Designing a Nanobody Against a DUF7146 Protein

A binder for this site on the DUF7146 domain-containing protein from Novosphingobium has to cover hydrophobic side chains that lie among charged and polar groups, across both helices and loops. Burying nonpolar surface is generally favorable, but a polar group stripped of water needs a new partner to repay the cost.

The target sequence is: MRALRTDRLAIPTAGAEAGLMDADGRERQLVGRLRSLWKAAHPITDTPASIYAVMRGFTGSHAALRYHDHVPLGRGADARFRPALLAALEADAGVIALERLFLDPRTGLPADDLDPPKRLLGRPLGAAVRFGAASNVLGLAEGWETAWSAHILLGIPVWAALGADRLSQVTVPERVEHLILLPDDDAPGRHGARRAIETHAQPGRTIETLFPGGGFNDWNDRHRSEGGGGRRWLRQEA

The starting nanobody (VHH) sequence is: QVQLQESGGGLVQAGGSLRLSCAASGNTYSIYSMGWYRQAPGKEREFVAAITLAGNTKYADSVKGRFTISRDNAKNTVYLQMNSLKPEDTAVYYCASNTGDYWGQGTQVTVSS

The two are predicted to dock like this:
């Protein structure tokens, strides 16, 4: 990556001196920089991120996910640049935040010197990681691995809120007639789903909650165990 | 909860072949993907090959066409068939499950020129 080129924002700050920008100006600059990073990032195919995806039980790629080997971690002069998988949080106006999963580029596994290895960049507001465009139907899940698995298993568009509390915060388009909440099967997920029902209620919209079943916590767990193209192939007496 | 045990390493001449095994025990229902990794002296651990429950495979570029990952569900075992071995394949080979949740202890492969 040529970080200096891809980190530069073309959008001028609104009249403020650089060191005296207000919070809105700093946010606009950050959004401009993260969009430049997203544009510079590559499809995950043939990158360390594709190793991560395979180890999580996925067989392909998706436009919501990209990879870059020079992703900022930290602020200002203390920023370090590291390889990461990027999941784009989109609003109607475009990408406004990124979830960065920092990876060891030789193994494709989460960086073991970071806890957590996933870090949000930007303010997500009503944005979500989008596995497919919303139509008259939309699934809404917590994590992007869960959303991608549910998208594959259920054959519908699924958006990831990136948090149980954010299930109620995502902006769900009015055209969605059937909203399917896909929370993790745990107390935070159940609570977030109940709040999302209240928030997303709209005339003519049905809202249902669908858990993965079978004792699985989330749809990625289910996907990896059976619906992700497989049985328990390492045990005879499963 | 899961124990992984590699075997099949050893000393082999360049151009030779070796088959590594990774036997899984414990809560093997939790295993959804298996990967082989390797670490040469003085180098960082690197990805070699992976296989998923769906049977999809992925290989590092340096081993494509020479190595084959496979599984035997009857034996709870994943294999790495290594053909046309080169001195640069010399390393400790590790088996790992999922996204690095469980690791074996490693098996040494030494390829002499």
């Amino acid at each position: 990556m040529r970080a200096l080129r891809t980190d530069r924002l073309a959008i001028p700050t609104a009249g403020a001196e650089a060191g005296l920008m207000d919070a809105d100006g700093r946010e606009r600059q950050l959004v401009g920089r993260l969009r430049s990073l997203w544009k510079a990032a590559h499809p995950i195919t043939d990158t360390p991120a594709s190793i991560y995806a395979v180890m999580r039980g996925f067989t392909g790629s998706h436009a919501a996910l990209r990879y870059h080997d020079h992703v900022p971690l930290g602020r200002g002069a203390d920023a370090r640049f590291r390889p990461a998988l990027l999941a784009a949080l989109e609003a109607d106006a475009g990408v406004i935040a990124l979830e960065r999963l920092f990876l060891d580029p030789r193994t494709g596994l989460p960086a073991d010197d970071l806890d957590p290895p996933k870090r949000l960049l930007g303010r997500p507001l009503g944005a979500a990681v989008r596995f497919g465009a919303a139509s008259n139907v939309l699934g809404l899940a917590e994590g992007w691995e869960t959303a991608w698995s549910a998208h594959i298993l259920l054959g519908i568009p699924v958006w990831a809120a990136l948090g149980a509390d954010r299930l109620s915060q995502v902006t769900v388009p009015e055209r969605v007639e059937h909203l399917i909440l896909l929370p993790d099967d745990d107390a935070p997920g159940r609570h977030g789903a109940r709040r999302a029902i209240e928030t997303h209620a709209q005339p003519g919209r049905t809202i249902e909650t669908l858990f993965p079943g079978g004792g699985f916590n989330d749809w990625n767990d289910r996907h990896r165990s059976e619906g992700g193209g497989g049985r328990r192939w390492l045990r005879q007496e499963a | 909860q899961v124990q992984l045990q590699e075997s099949g390493g050893g000393l082999v001449q360049a151009g030779g072949s070796l088959r590594l095994s990774c036997a899984a025990s414990g809560n093997t229902y939790s295993i959804y993907s298996m990967g082989w990794y390797r670490q040469a002296p003085g180098k960082e651990r690197e990805f070699v090959a992976a296989i998923t429950l769906a049977g999809n495979t992925k290989y590092a570029d340096s081993v494509k066409g020479r190595f084959t990952i496979s599984r035997d569900n009857a034996k709870n075992t994943v294999y790495l068939q290594m053909n046309s071995l080169k001195p640069e394949d010399t390393a400790v080979y590790y088996c790992a499950s999922n996204t690095g949740d469980y690791w074996g202890q490693g098996t040494q492969v030494t390829v002499s020129s």

Residues are numbered sequentially along each chain, not by an antibody scheme. All structures and binding effects described here are computed, and none has been tested by experiment.

In the starting model, the binder's framework residues Y37, R45, F47 and W103 lie against the target loop carrying T107 and L109, while binder K58 meets target S50, I51 and V54. T99, in the binder's third complementarity-determining region (CDR3), rests on target Y52, M55 and R56. Several other binder residues gather around target W233.

Variant 1. Changing L to R at position 53, in CDR2, is expected to enhance affinity over the starting design. Leucine lies against target R224 and W233, whereas arginine meets target S225 and G227 in a shifted pose. Binder M34 and R71 also leave W233, and binder S33 loses its hydrogen bond to the backbone of target M55. A long, polar side chain may suit this helix end better, although the shift makes the cause hard to isolate. The variant becomes the running best.

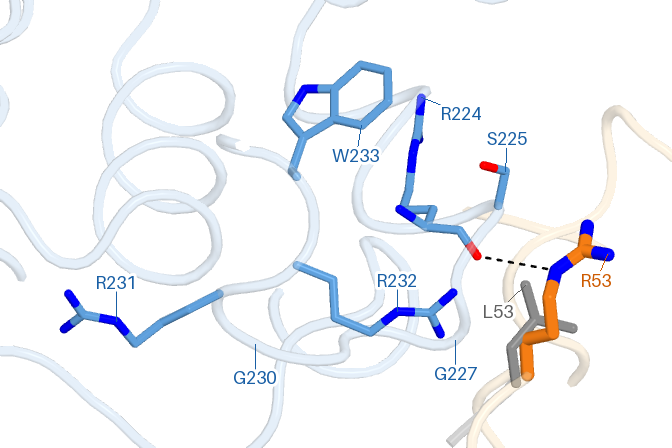
L to R at position 53, with the old side chain in gray, the new one in orange, and target residues including R224, S225, G227 and W233 in blue. These views use one predicted model apiece and draw its polar contacts as dashes; a bond that most other predictions lack is treated as absent in the text.

Variant 2. With N to E at position 98, in CDR3, affinity is expected to be reduced. Asparagine only grazes target M55, while glutamate forms a salt bridge with target R222 in a different pose. The new charge pair apparently does not make up for rearranging the interface, and N98 stays.

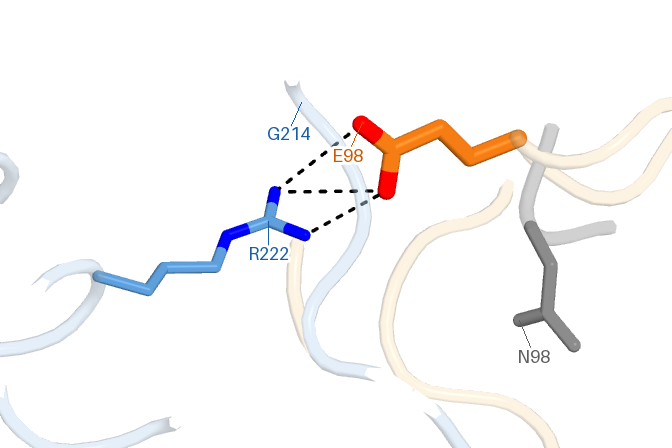
N to E at position 98 near target G214 and R222, with the old binder laid onto the new pose.

Variant 3. The substitution T to S at position 52, in CDR2, is expected to reduce affinity greatly. Threonine sits against target G57, and with serine the binder has no reliable modeled placement. Serine keeps the hydroxyl but lacks the methyl group, which may be needed to fill space or steady the loop. T52 is retained.

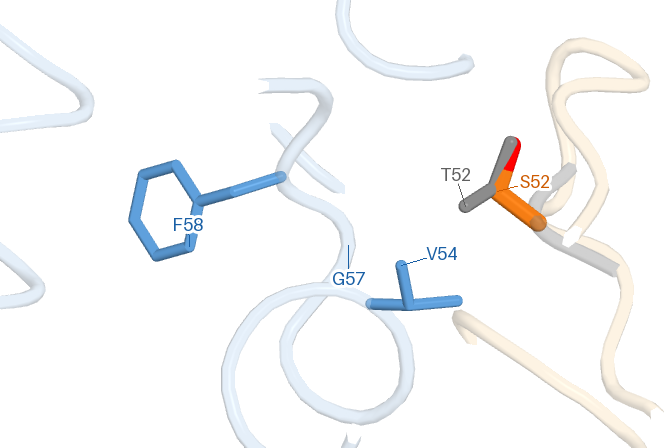
T to S at position 52, overlaid on the earlier pose beside target V54, G57 and F58.

Variant 4. Together, S to V at position 33 in CDR1 and A to Q at position 54 in CDR2 are expected to enhance affinity. Valine gives up serine's hydrogen bond to the backbone of target V54 but stays against target M55, a suitable nonpolar partner. Glutamine preserves alanine's contact with target G227 and reaches far enough to hydrogen-bond to the backbone of target R224. Elsewhere, binder R53 trades packing against target S225 for a hydrogen bond to it, and binder Y37 loses a hydrogen bond to the backbone of target T107. Neither substitution can be credited alone, and both enter the running best.

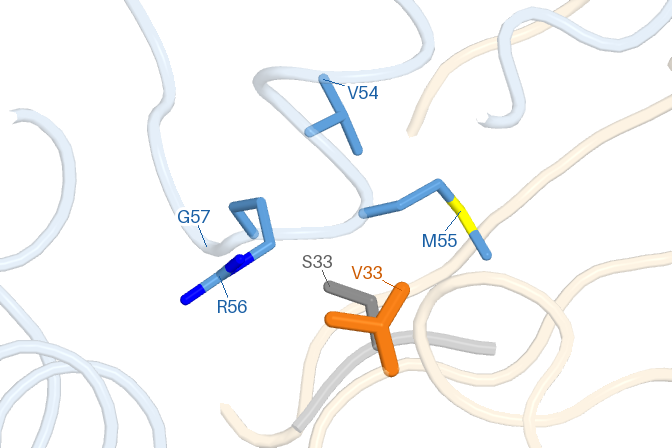
S to V at position 33, with target V54, M55, R56 and G57.

Variant 5. Made in this new background, N to E at position 98 is expected to reduce affinity sharply. Asparagine lightly brushes target M55 and R224, but the glutamate variant yields no dependable pose. A nearby arginine is evidently no guarantee that a longer, negatively charged side chain will fit. The running best is unchanged.

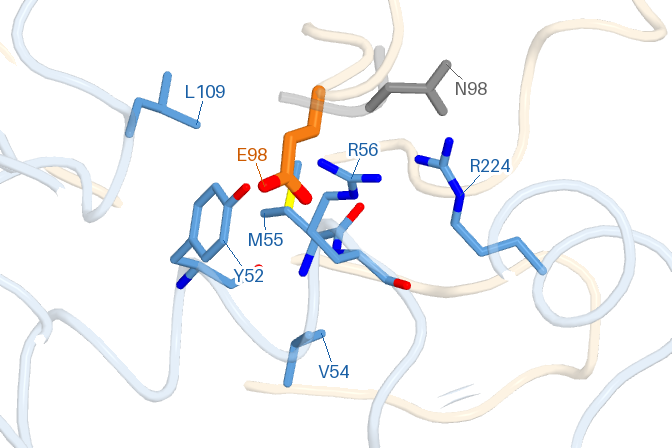
N to E at position 98, overlaid on the earlier pose among target residues including M55, R56 and R224.

Variant 6. Substituting T to I at position 28, in CDR1, is expected to reduce affinity substantially. Neither side chain makes a lasting contact with the target, so the contacts do not explain the loss. Threonine remains.

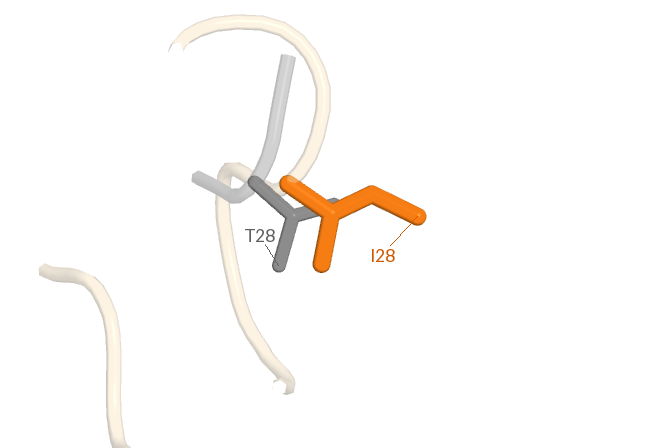
T to I at position 28, with no target residue close enough to be drawn.

Variant 7. The pair V to Y at position 33 and Q to N at position 54 is expected to reduce affinity greatly. In the running best, valine touches target M55 and glutamine bonds to the backbone of target R224; the variant cannot be placed with confidence. Tyrosine may be too bulky, asparagine too short, or both. Neither is kept.

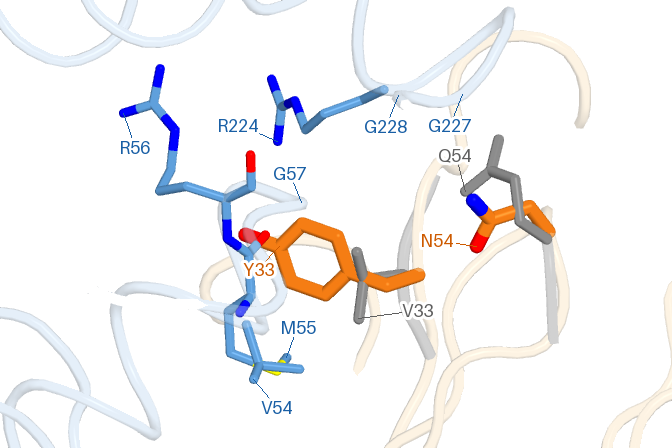
V to Y at position 33 and Q to N at position 54, overlaid on the earlier pose near target M55, R224 and G227.

Variant 8. On its own, V to I at position 33 is expected to reduce affinity severely. Valine's contact with target M55 gives way to an uncertain binding pose. Isoleucine is only one methylene larger, which suggests there is little spare room here. V33 stays.

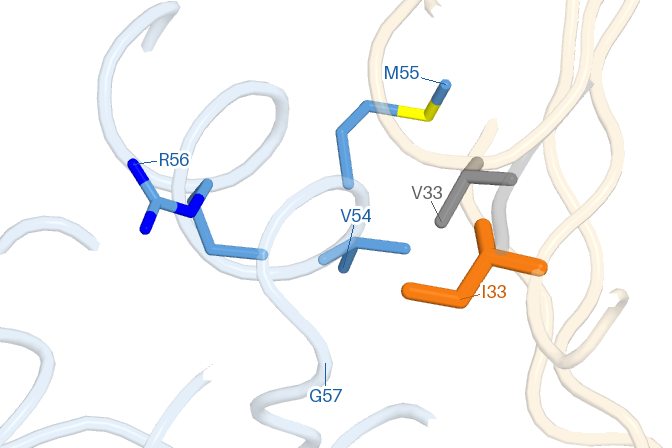
V to I at position 33, with target V54, M55, R56 and G57.

Variant 9. Changing Y to S at position 29, in CDR1, is expected to enhance affinity. Tyrosine lies against target R232 and R235 in the starting model, but it has no persistent partner in the running best, and serine finds none either. Binder R53 regains its packing against target S225, so the benefit may be indirect. S29 is carried forward.

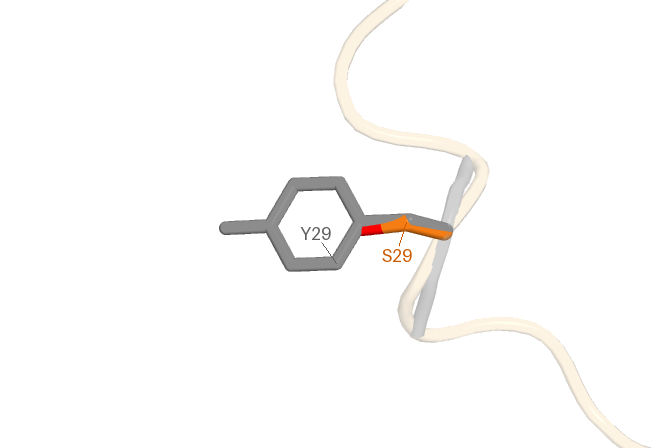
Y to S at position 29, with no target residue near enough to appear.

Variant 10. For T to F at position 99, in CDR3, a large reduction in affinity is expected. Threonine nestles against target Y52, M55 and R56, whereas phenylalanine leaves the complex without a credible pose. The ring is probably too large for a space that suits a small, branched residue. T99 is retained.

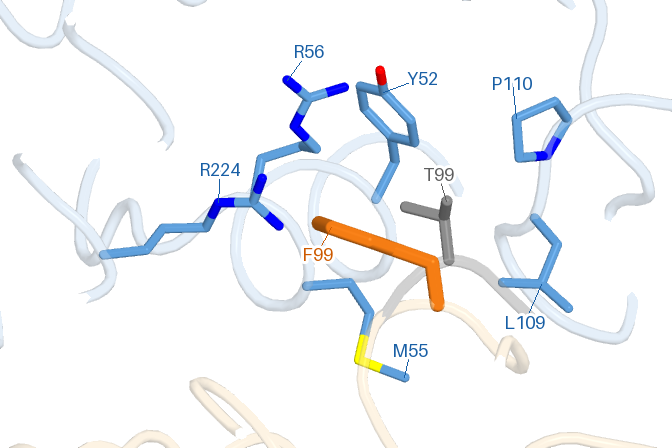
T to F at position 99, among target residues including Y52, M55 and R56.

Variant 11. The substitution Y to V at position 32, in CDR1, is expected to reduce affinity greatly. Tyrosine spans target D221, R224 and S225, while valine reaches only R224. Binder R53 loses its hydrogen bond to S225, although binder Y37 regains one to the backbone of target T107. A branched, nonpolar side chain may be a poor match for this charged helix face. The variant is set aside.

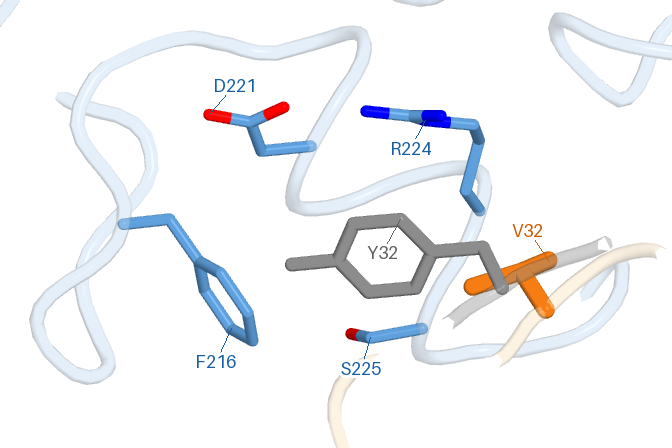
Y to V at position 32, with target F216, D221, R224 and S225.

Variant 12. Changing Y to F at position 32 is expected to leave affinity about the same. Phenylalanine covers target D221, R224 and S225 as tyrosine does, suggesting that the hydroxyl contributes little. The running best keeps tyrosine.

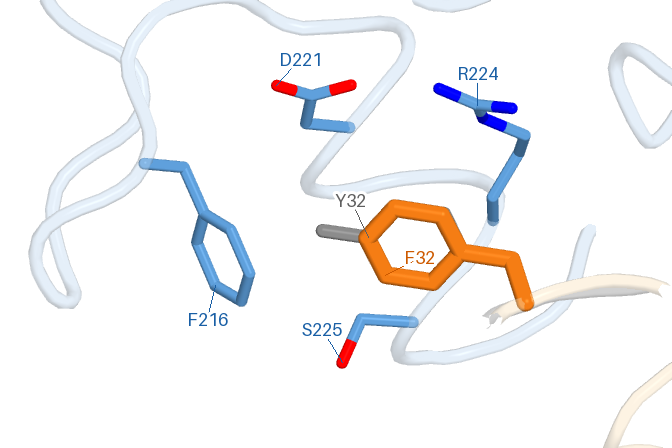
Y to F at position 32, beside target F216, D221, R224 and S225.

Variant 13. Combining Q to F at position 54 with N to I at position 56, both in CDR2, is expected to reduce affinity sharply. Glutamine bonds to the backbone of target R224 and asparagine rests on target T59, but no trustworthy pose emerges with their replacements. Losing two amides may matter, as may the added bulk, and the effects cannot be separated. Both substitutions are dropped.

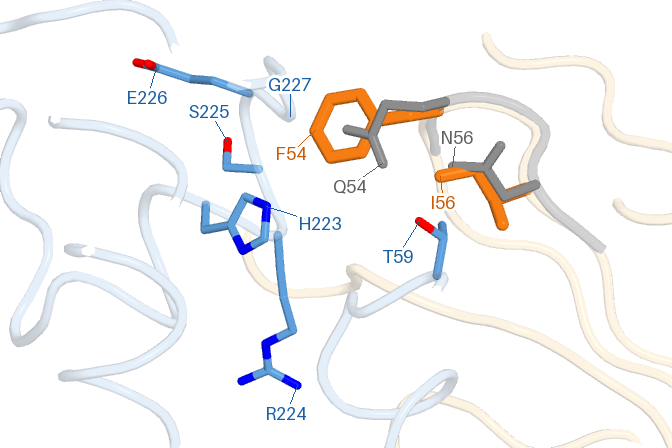
Q to F at position 54 and N to I at position 56, overlaid on the earlier pose near target T59, R224 and G227.

Variant 14. The single substitution N to L at position 56 is expected to reduce affinity substantially. Leucine still touches target T59, but binder R53 loses its hydrogen bond to target S225. Since leucine resembles asparagine in shape, the position may favor polarity, although these small contact changes do not fully explain the loss. N56 stays.

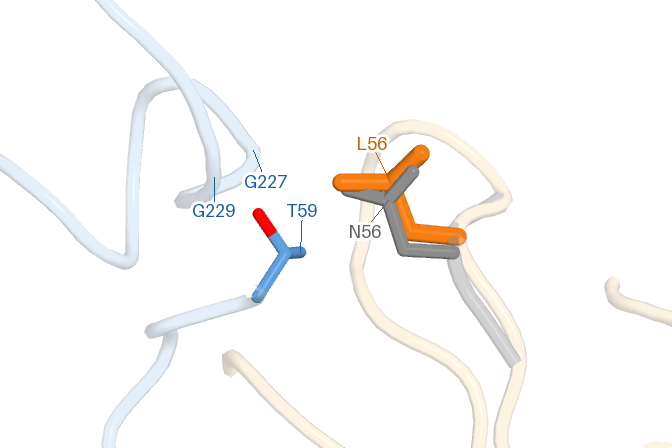
N to L at position 56, with target T59, G227 and G229.

Variant 15. Substituting Y to N at position 32 is expected to enhance affinity. Asparagine keeps contact with target R224 but gives up D221 and S225, and binder R53 loses its hydrogen bond to S225. Valine incurs the same losses with the opposite outcome, so those contacts cannot account for the difference. One interpretation is that a flat group, whether ring or amide, lies well against the arginine, and that the polar amide better suits the charged surroundings. N32 joins the running best.

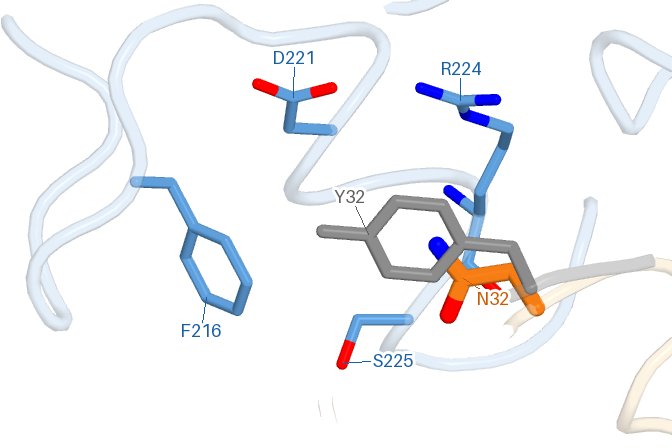
Y to N at position 32, near target F216, D221, R224 and S225.

Variant 16. With N to V at position 98, affinity is expected to be greatly reduced. Asparagine makes only glancing contact with target M55 and R224, yet the valine variant has no well-defined pose. Because both charged and nonpolar replacements fare poorly, asparagine may help to shape CDR3. It is retained.

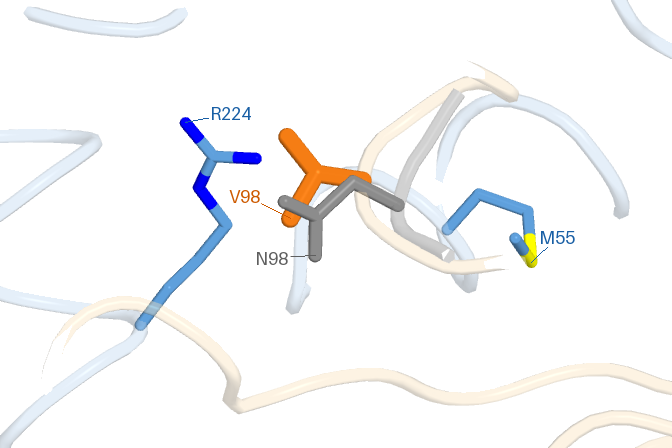
N to V at position 98, with target M55 and R224.

Variant 17. Changing Q to L at position 54 is expected to reduce affinity severely. Leucine maintains contact with target G227, but its side chain cannot hydrogen-bond to the backbone of target R224, and binder R53 no longer lies against target S225. This points to a role for the glutamine amide, and Q54 stays.

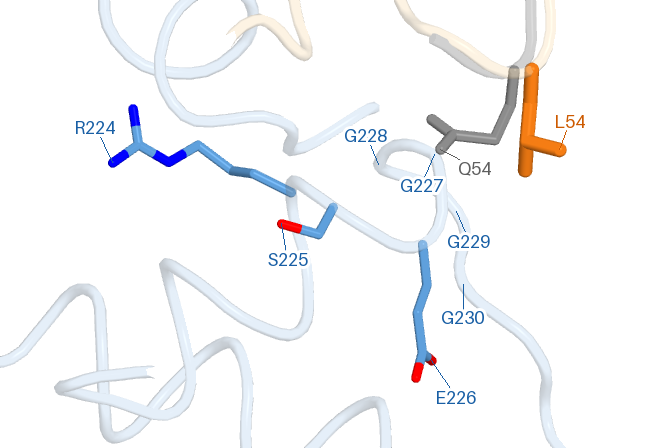
Q to L at position 54, among target residues including R224, S225 and G227.

The best design overall is variant 15, which carries S29, N32, V33, R53 and Q54. Its interface is modeled with confidence, and its predicted affinity is far better than that of the starting design.

Its sequence is: QVQLQESGGGLVQAGGSLRLSCAASGNTSSINVMGWYRQAPGKEREFVAAITRQGNTKYADSVKGRFTISRDNAKNTVYLQMNSLKPEDTAVYYCASNTGDYWGQGTQVTVSS

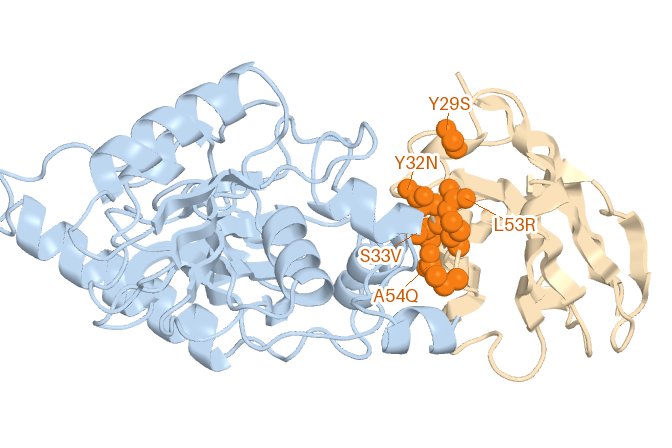
The final complex, with the target in pale blue, the binder in pale orange and the side chains that differ from the start as orange spheres.

The predictions favor a binder with compact side chains, V33 and T99, against target M55, and polar ones along the helix end around target R224. There, binder N32 meets R224, R53 meets target S225, and Q54 offers an amide to the R224 backbone. Binder N56 supplies another polar side chain beside target T59. The framework completes the modeled interface, although its residues are never varied. Aromatic Y37, F47 and W103 cover target I51, T107 and L109, F47 pairs backbone to backbone with target R106, and K58 hydrogen-bonds to target S50.

The predictions disfavor extra bulk at binder positions 33 and 99, hydrophobic replacements for the amides at 54 and 56, and valine at 32. They also favor a small serine over tyrosine at 29, and keeping T28, T52 and N98, even though these residues make little or no contact with the target in the final model.